# Side-chain substitutions in a minibinder for phosphopantetheine–protein transferase

The target was phosphopantetheine–protein transferase from Cyanophyceae.

Target sequence: MSLDTKLASDEIKGLGIDLAYIPWMTKLVEGYDRETLKLLFTAKEIDCCQSSSYPHRDFTVCFATKEAVAKAFGTGITEDIEWNQIEAHLTQDKLTICLHGRANVLAKRATIYLWKARWWHWDEHVLVHALAI

Starting binder: DRRSALRDAIEDFRLGQRDAVRRFFRALRRKGIDVSEFFSAFPKVNFGIDAEVKIVEVPDTDDPDDALFKVRFTFGGRYYVTFIFVFFFRI

The two are predicted to dock like this:
Amino acid sequence: MSLDTKLASDEIKGLGIDLAYIPWMTKLVEGYDRETLKLLFTAKEIDCCQSSSYPHRDFTVCFATKEAVAKAFGTGITEDIEWNQIEAHLTQDKLTICLHGRANVLAKRATIYLWKARWWHWDEHVLVHALAI
Amino acid sequence: DRRSALRDAIEDFRLGQRDAVRRFFRALRRKGIDVSEFFSAFPKVNFGIDAEVKIVEVPDTDDPDDALFKVRFTFGGRYYVTFIFVFFFRI
Repeated sequence: MSLDTKLASDEIKGLGIDLAYIPWMTKLVEGYDRETLKLLFTAKEIDCCQSSSYPHRDFTVCFATKEAVAKAFGTGITEDIEWNQIEAHLTQDKLTICLHGRANVLAKRATIYLWKARWWHWDEHVLVHALAI
Repeated sequence: DRRSALRDAIEDFRLGQRDAVRRFFRALRRKGIDVSEFFSAFPKVNFGIDAEVKIVEVPDTDDPDDALFKVRFTFGGRYYVTFIFVFFFRI
């Protein structure tokens, strides 16, 4: 199925990019217990990342996804959204996005019906693109 | 409390993140890869969108480590803007 045949320019509501550095995320996730990390990540994100063959890369993808989604919404929205309301699912290199709570409400108000995400790992860096449709 | 401890850790992460982004661009330049060229492939490769991509440096900073890059995607006569170096989540 070709993405080009299903997208018109007026369907794109936003685009976000984030570039993140795995060693700094490693310091963060190794420095805190699960209950503290749950302020940033959902329980599902933590479980999936910790069971991964490259846990700290996957944590970095999850974090960069939250930033990319926030940028796709545009300015001034973070006061009503918690980090763990933007959940990344990374399975067999496929990245999907699930919004919860106020983040989901905001998406509906912004007429965003679908999120697409892609990610790259290069050297010690992760790059995430998020597309709001 | 837990929120304050995490806030401090995220601030430290963000400080290191600026340096990491500079290292990334430096590594691209060492390989002879232009930053604009690197990002210009993303809409097509990632989403199948035939879009023009431009990177525009935001002009109003005196600190080269604080320089911001707007990434502009033009698709179907519309354009979309995002930022590589700006962190949207506030603590």

Every structure and binding outcome here was computed, and none was measured.

## Round 1: F13Y, P43F and N46H

In the binder's first helix, Phe13 packed against target Trp24, Met25 and Phe63. In the second, Pro43 had no lasting contact, while Asn46 hydrogen-bonded to target His129 and the Arg118 backbone.

With all three replaced, the binder was predicted to bind more tightly and became the working design. Tyr13 kept the same partners, His46 retained the backbone bond, and Phe43 reached target Leu15, His129 and Leu131. Covering that largely nonpolar patch and removing a helix proline may both have helped, but no substitution was tested alone.

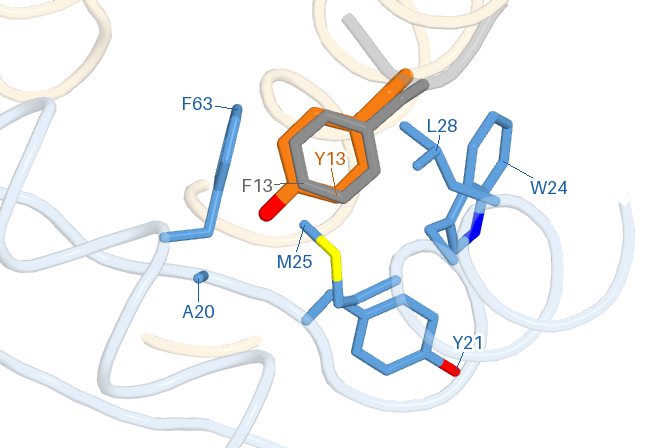
F13Y near target Trp24, Met25 and Phe63, with the old side chain gray, the new one orange and target residues blue. Only one of the repeated predictions is pictured each time, with dashes for its possible hydrogen bonds; the discussion ignores those that don't recur across predictions.

## Round 2: F42K

Binder Phe42, in the second helix, lay against target Arg118, Trp120, Leu127 and His129.

Predicted affinity increased greatly, and the substitution was carried forward. Lys42 touched only Trp120 and Leu127, while binder His46 gained a hydrogen bond to the target's Trp119 backbone. Lysine can pack with its hydrocarbon stem while leaving its charge in water, which may suit this spot, though the contacts do not explain so large a gain.

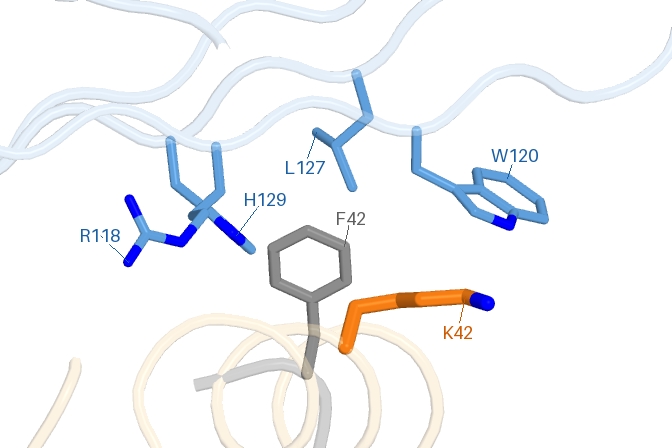
F42K beside target Arg118, Trp120, Leu127 and His129.

## Round 3: A5Y, F38N and F88I

The backbone of binder Ala5 bonded to target Tyr32, and Phe38 packed on target Trp120. Phe88, in the binder's terminal loop, covered target Ala70, Lys71, Gly74, Thr75 and Thr78.

The combination was predicted to weaken binding and was dropped. Tyr5 only grazed Tyr32, Asn38 lost Trp120, and Ile88 covered less surface and lacked its predecessor's backbone hydrogen bonds. Any of these losses could have contributed.

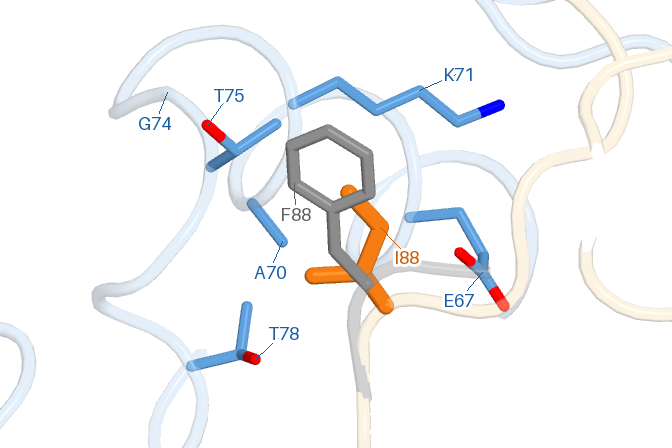
F88I near target Ala70, Lys71, Gly74, Thr75 and Thr78.

## Round 4: F73Y

Phe73, on the binder's second strand, rested on target Leu15 and Ile17.

Predicted affinity stayed about the same, so Phe73 remained. Tyrosine preserved the packing and added a hydrogen bond to target His129. Such a bond may do little more than repay the cost of taking a hydroxyl out of water.

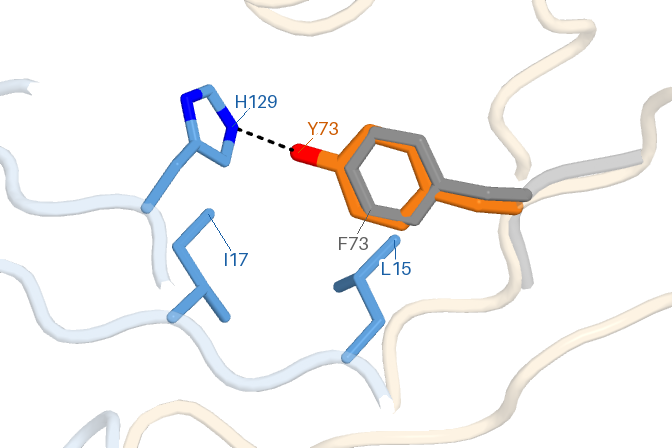
F73Y with target Leu15, Ile17 and His129.

## Round 5: I10V, V21W and F38T

In the binder, Ile10 contacted target Trp24 and Trp83, Val21 touched target Leu19, and Phe38 met target Trp120.

This variant was predicted to bind far more weakly and was discarded. Val10 merely brushed target Leu28, and Thr38 lost Trp120. Trp21 kept Leu19 and bonded to its backbone. Lost hydrophobic packing is a plausible cause, although the bulky tryptophan may also have disturbed the first helix.

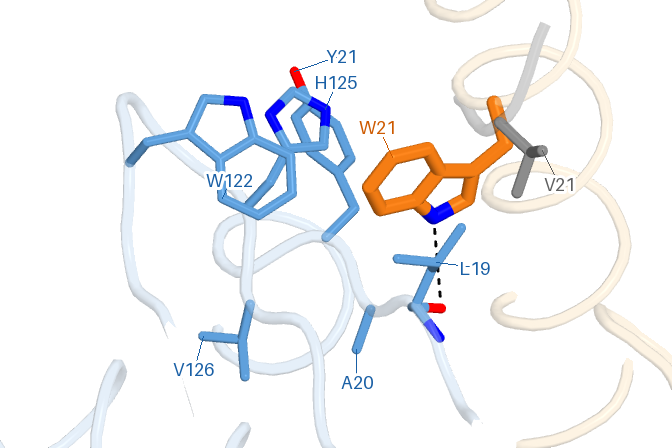
V21W near target Leu19, Tyr21, Trp122 and His125.

## Round 6: F47L

Binder Phe47, in the second helix, spanned target Lys116, Arg118, His129 and Leu131.

This single substitution sharply decreased predicted affinity and was rejected. Leu47 reached only Leu131, which neighboring binder Phe43 no longer touched. Hydrophobicity alone was evidently insufficient: the site probably needs a broad, flat ring to lie against the histidine and the long stems of lysine and arginine.

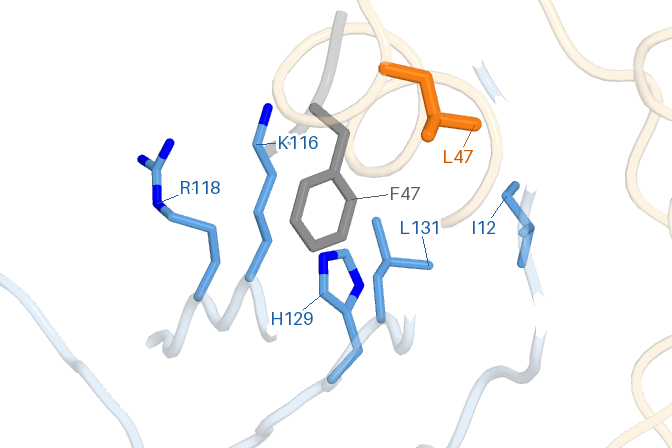
F47L among target Lys116, Arg118, His129 and Leu131.

## Round 7: A9G, F73Y and Y80F

Binder Ala9 packed on target Tyr32 and made a backbone bond to Trp24, while Phe73 lay on target Leu15 and Ile17. Tyr80, on the binder's third strand, touched target Ile12 and Leu15 and bonded to the Ile12 backbone.

Together the substitutions were predicted to strengthen binding, giving a new working design. The Gly9 backbone bonded to Tyr32, Tyr73 again bonded to target His129, and Phe80 lay along the target from Ile12 through Leu15. Since F73Y alone had made little difference, the gain probably involved closer packing around position 9 or 80.

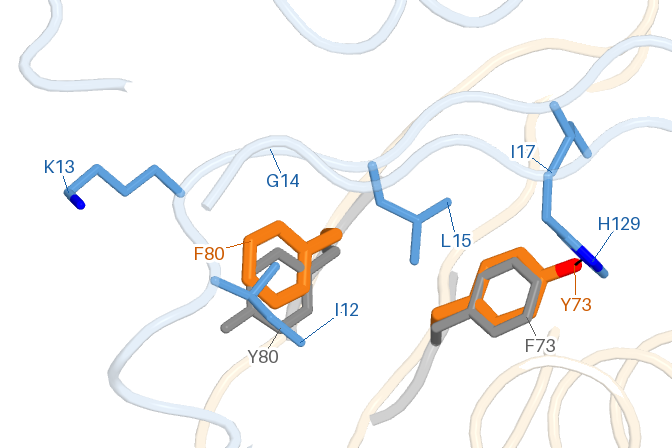
Y80F and F73Y along target Ile12 to Leu15, Ile17 and His129.

## Round 8: F83Y

Phe83, on the binder's third strand, met target Lys71 only through a backbone hydrogen bond.

The variant was predicted to bind about as tightly and was not kept. Tyr83 made the same bond, as expected for an interaction that did not involve the ring.

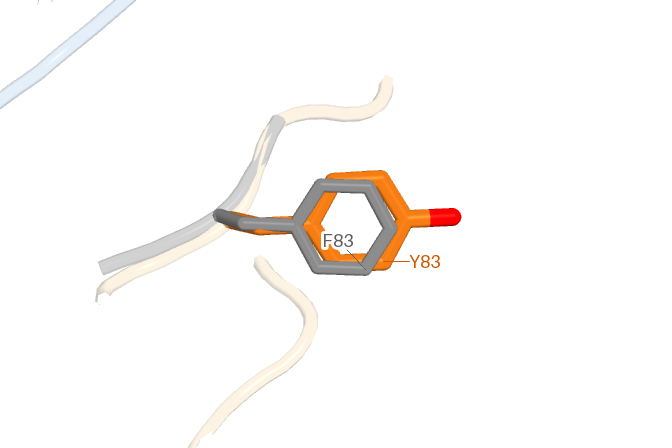
F83Y, with no target residue close enough to be drawn.

## Round 9: A20L, F43Y and F80W

Binder Ala20 touched target Tyr21, Phe43 covered target Leu15, His129 and Leu131, and Phe80 followed the target's Ile12 to Leu15 stretch.

Predicted affinity decreased steeply, leaving the working design unchanged. Leu20 added contacts with target Leu19 and Ala20, but Tyr43 hardly touched the target, and Trp80 kept only Ile12 and Leu15. The larger side chains may have fitted poorly, and the hydroxyl at 43 could have been unwelcome between leucines.

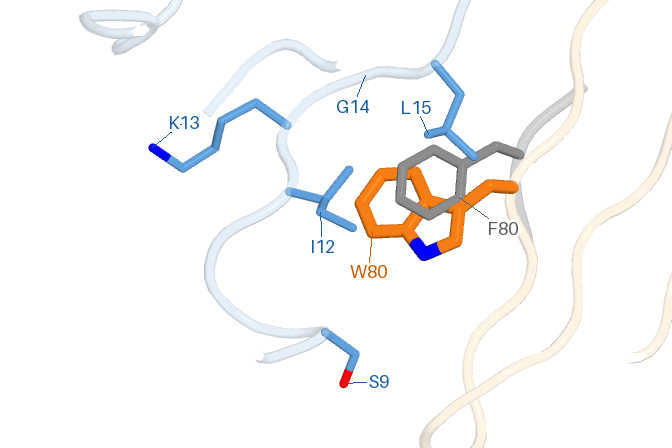
F80W beside target Ile12, Lys13, Gly14 and Leu15.

## Round 10: F39L

Phe39, in the binder's second helix, packed against target Leu127.

The substitution had little effect on predicted affinity and was set aside. Leu39 lost that contact and only skimmed target Ile17 and His129, suggesting that this ring contributed much less than binder Phe47.

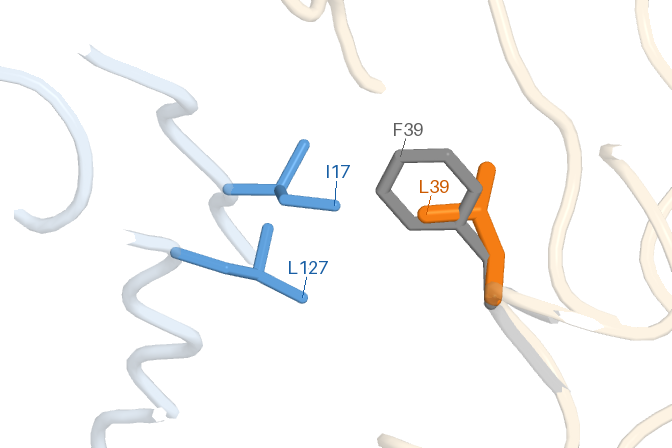
F39L near target Ile17 and Leu127.

## Round 11: F75V

Binder Phe75, on the second strand, touched target Ser9 and Ile12.

Binding was predicted to be essentially unchanged, and Phe75 stayed. Val75 kept only Ser9, which binder Ile49 now also reached. A large ring appeared dispensable here.

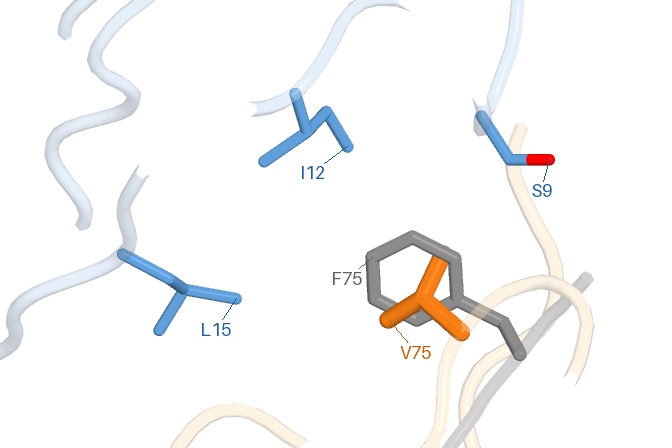
F75V near target Ser9, Ile12 and Leu15.

## Round 12: L6W, F75Q and R78F

Leu6, in the binder's first helix, nestled among target Tyr32, Thr36, Leu39 and Leu40. Binder Phe75 touched target Ser9 and Ile12, while Arg78 bonded to their backbones and lay against target Asp10.

The resulting binder was predicted to bind much more weakly and was abandoned. Trp6 added target Leu28, but Gln75 scarcely reached Ser9, and Phe78 held no contact. A phenyl ring cannot replace arginine's hydrogen bonds, which may explain part of the loss; crowding by tryptophan is another possibility.

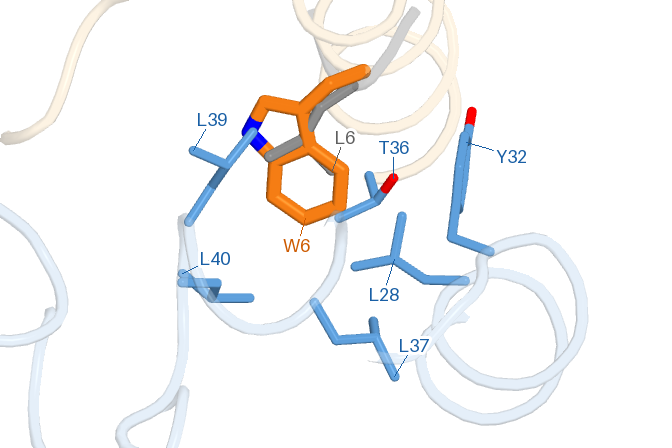
L6W among target Leu28, Tyr32, Thr36, Leu39 and Leu40.

## Round 13: R14Y, F75V and F80Y

Binder Arg14 had no persistent partner by this stage. Phe75 contacted target Ser9 and Ile12, and Phe80 ran along target Ile12 to Leu15.

Predicted affinity hardly moved, so none was adopted. Tyr14 bonded to target Glu67, Val75 grazed Ile12, and Tyr80 recovered its bond to the Ile12 backbone while losing Lys13 and Gly14. Gains and losses may have canceled, but the result cautions against crediting round 7 to Y80F alone.

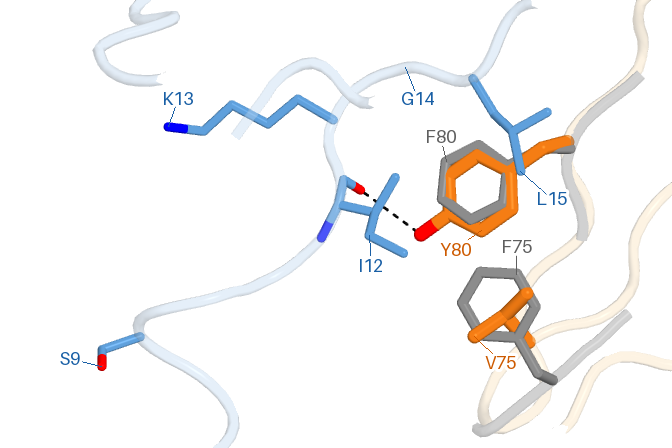
F80Y and F75V beside target Ser9 and Ile12 to Leu15.

## Round 14: R2K, R23E and F75M

Binder Arg2 formed a salt bridge with target Asp33, touched Glu35 and bonded to Thr36. Binder Arg23 just reached target Tyr21, and Phe75 met target Ser9 and Ile12.

These substitutions were predicted neither to strengthen nor to weaken binding appreciably, and were not retained. Lys2 lost the salt bridge and hydrogen bond, Glu23 made no lasting contact, and Met75 kept Ser9. Polar pairs at a helix tip may be worth little because water competes for them.

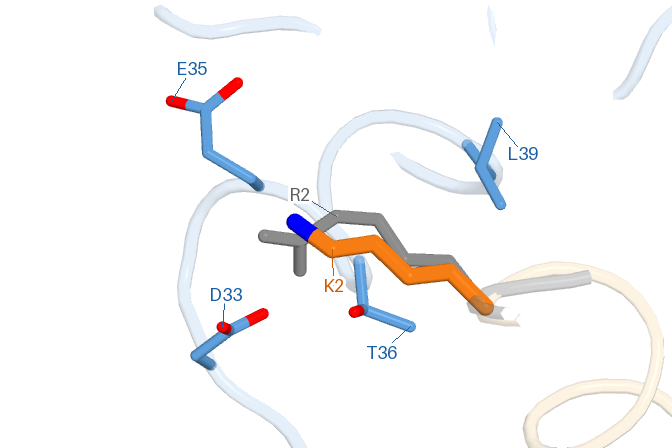
R2K near target Asp33, Glu35, Thr36 and Leu39.

## Round 15: Q17M, F24Y and F43Y

Gln17, in the binder's first helix, packed on target Ala20, Tyr21 and Trp24 and bonded to the Tyr21 backbone. Binder Phe24 sat among target Leu19, Trp120, Trp122 and His125, and Phe43 covered target Leu15, His129 and Leu131.

A large decrease in predicted affinity ruled this set out. Met17 lost the hydrogen bond and Trp24, Tyr24 bonded to Trp122 but left Trp120, and Tyr43 held only His129. As in round 9, tyrosine at 43 packed poorly against the leucines, making it a suspect, though never an isolated one.

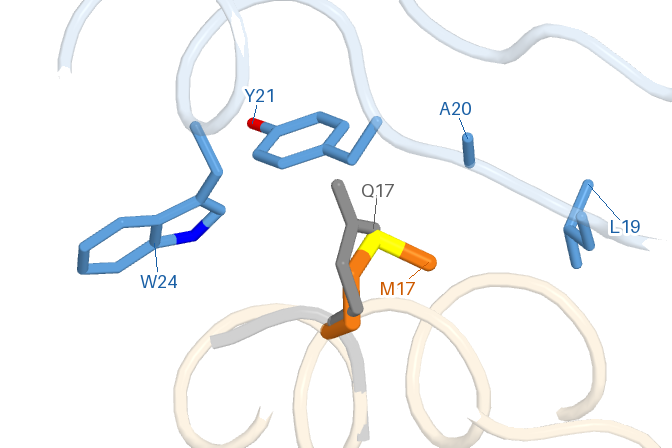
Q17M beside target Leu19, Ala20, Tyr21 and Trp24.

## Round 16: H46F, F80I and I84W

Binder His46 packed on target Arg118, Trp119 and His129, with hydrogen bonds to Arg118 and His129. On the binder's third strand, Phe80 lined target Ile12 to Leu15, and Ile84 touched target Ile17.

The variant was predicted to bind more weakly and went no further. Phe46 kept the packing but could not bond to His129, and Ile80 lost target Lys13. Trp84 extended to target Asp18 and Leu19, yet that added surface apparently did not compensate.

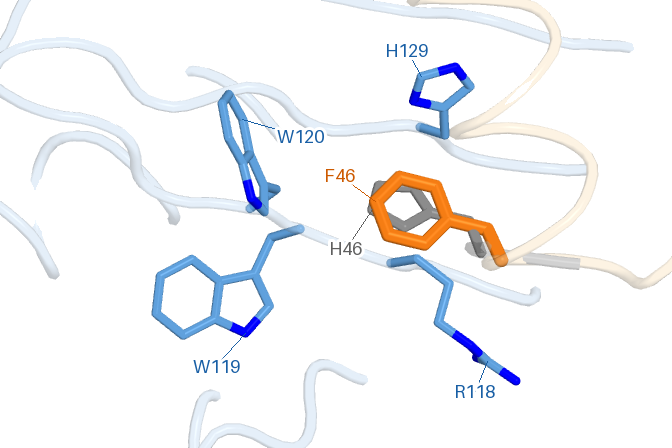
H46F with target Arg118, Trp119, Trp120 and His129.

## Round 17: F24L, V45L and F88M

Binder Phe24 contacted target Leu19, Trp120, Trp122 and His125. Val45 had no regular partner, and Phe88 rested on target Ala70 and Thr78.

Predicted affinity was similar, and the working design stood. Leu24 gave up Trp120, which Leu45 picked up, while Met88 added target Lys71 and backbone bonds to Glu67 and Thr78. Aliphatic side chains seemed acceptable here, perhaps by compensating for one another.

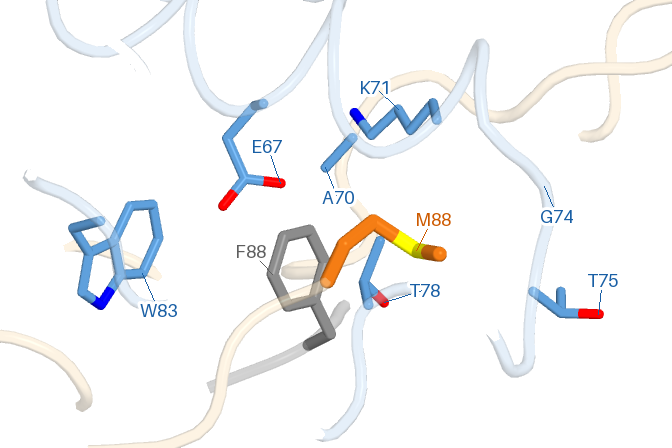
F88M near target Glu67, Ala70, Lys71 and Thr78.

## Round 18: F43K, F83I and F85Y

Binder Phe43 packed on target Leu15, His129 and Leu131. The Phe83 backbone bonded to target Lys71, and Phe85 lightly touched target Asp18 and Lys71.

The trio was predicted to weaken binding greatly and was rejected. Ile83 kept the backbone bond and Tyr85 remained marginal, but Lys43 lost its hold on the target. That loss was the likeliest cause: a charge tolerated at 42 probably could not settle on the nonpolar patch facing 43.

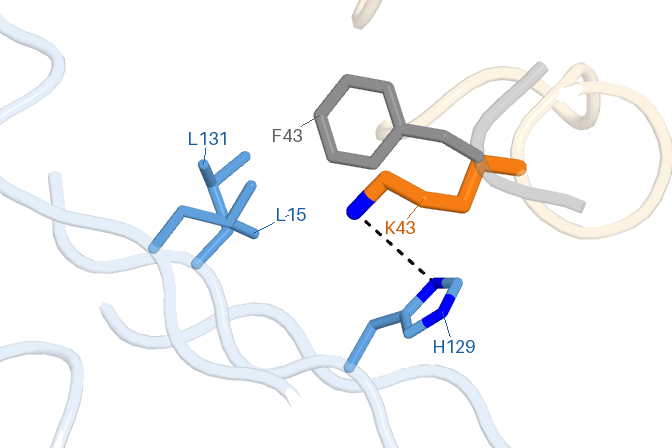
F43K beside target Leu15, His129 and Leu131.

## Round 19: V21A, F39Y and F47L

Binder Val21 touched target Leu19, Phe39 met target Leu127, and Phe47 spanned target Leu7, Lys116, Arg118, His129 and Leu131.

Once more predicted affinity decreased sharply, and the substitutions were discarded. Ala21 lost Leu19, Tyr39 kept Leu127, and Leu47 retained only Arg118 and His129. Given round 6, F47L could account for much of the decline.

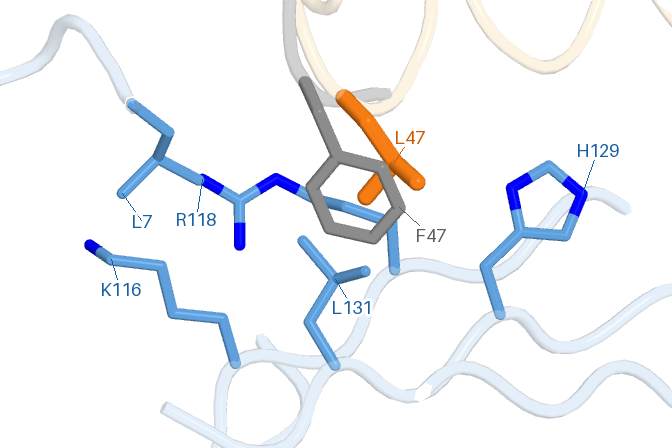
F47L among target Leu7, Lys116, Arg118, His129 and Leu131.

## The final design

The best design came from round 7. It carried A9G, F13Y, F42K, P43F, N46H, F73Y and Y80F, had a confidently modelled interface, and was predicted to bind far more tightly than the starting binder.

Final binder: DRRSALRDGIEDYRLGQRDAVRRFFRALRRKGIDVSEFFSAKFKVHFGIDAEVKIVEVPDTDDPDDALFKVRYTFGGRYFVTFIFVFFFRI

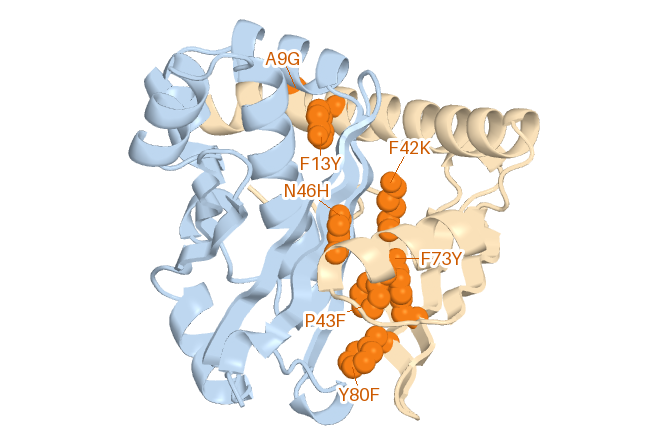
The final complex, with the target pale blue, the binder pale orange and side chains that differ from the start as orange spheres.

## What the predictions favor against this target

The clearest preferences lay in the binder's second helix, facing the target's strands. Single substitutions favored phenylalanine over leucine at 47, across target Lys116, Arg118, His129 and Leu131, and lysine over phenylalanine at 42, beside target Trp120 and Leu127. Combined substitutions also pointed to phenylalanine at 43, a hydrogen-bonding histidine at 46, and a ring at 38 against target Trp120.

With less certainty, the predictions favored medium-sized hydrophobic residues at binder positions 6, 10 and 21, and a glutamine at 17 that bonds to the target's Tyr21 backbone. The best design also placed Tyr13 against target Trp24 and Phe63. Along target Ser9 to Leu15, arginine at 78 and phenylalanine or tyrosine at 80 fared best. Binder positions 39, 73, 75 and 83 accepted the single substitutions tried.

The predictions argued against leucine at 47 and, more tentatively, tyrosine or lysine at 43 and small polar residues at 38. Every variant that introduced tryptophan was predicted to bind more weakly, though each carried other substitutions too. Extra bulk or an extra hydrogen bond was no reliable route to higher predicted affinity.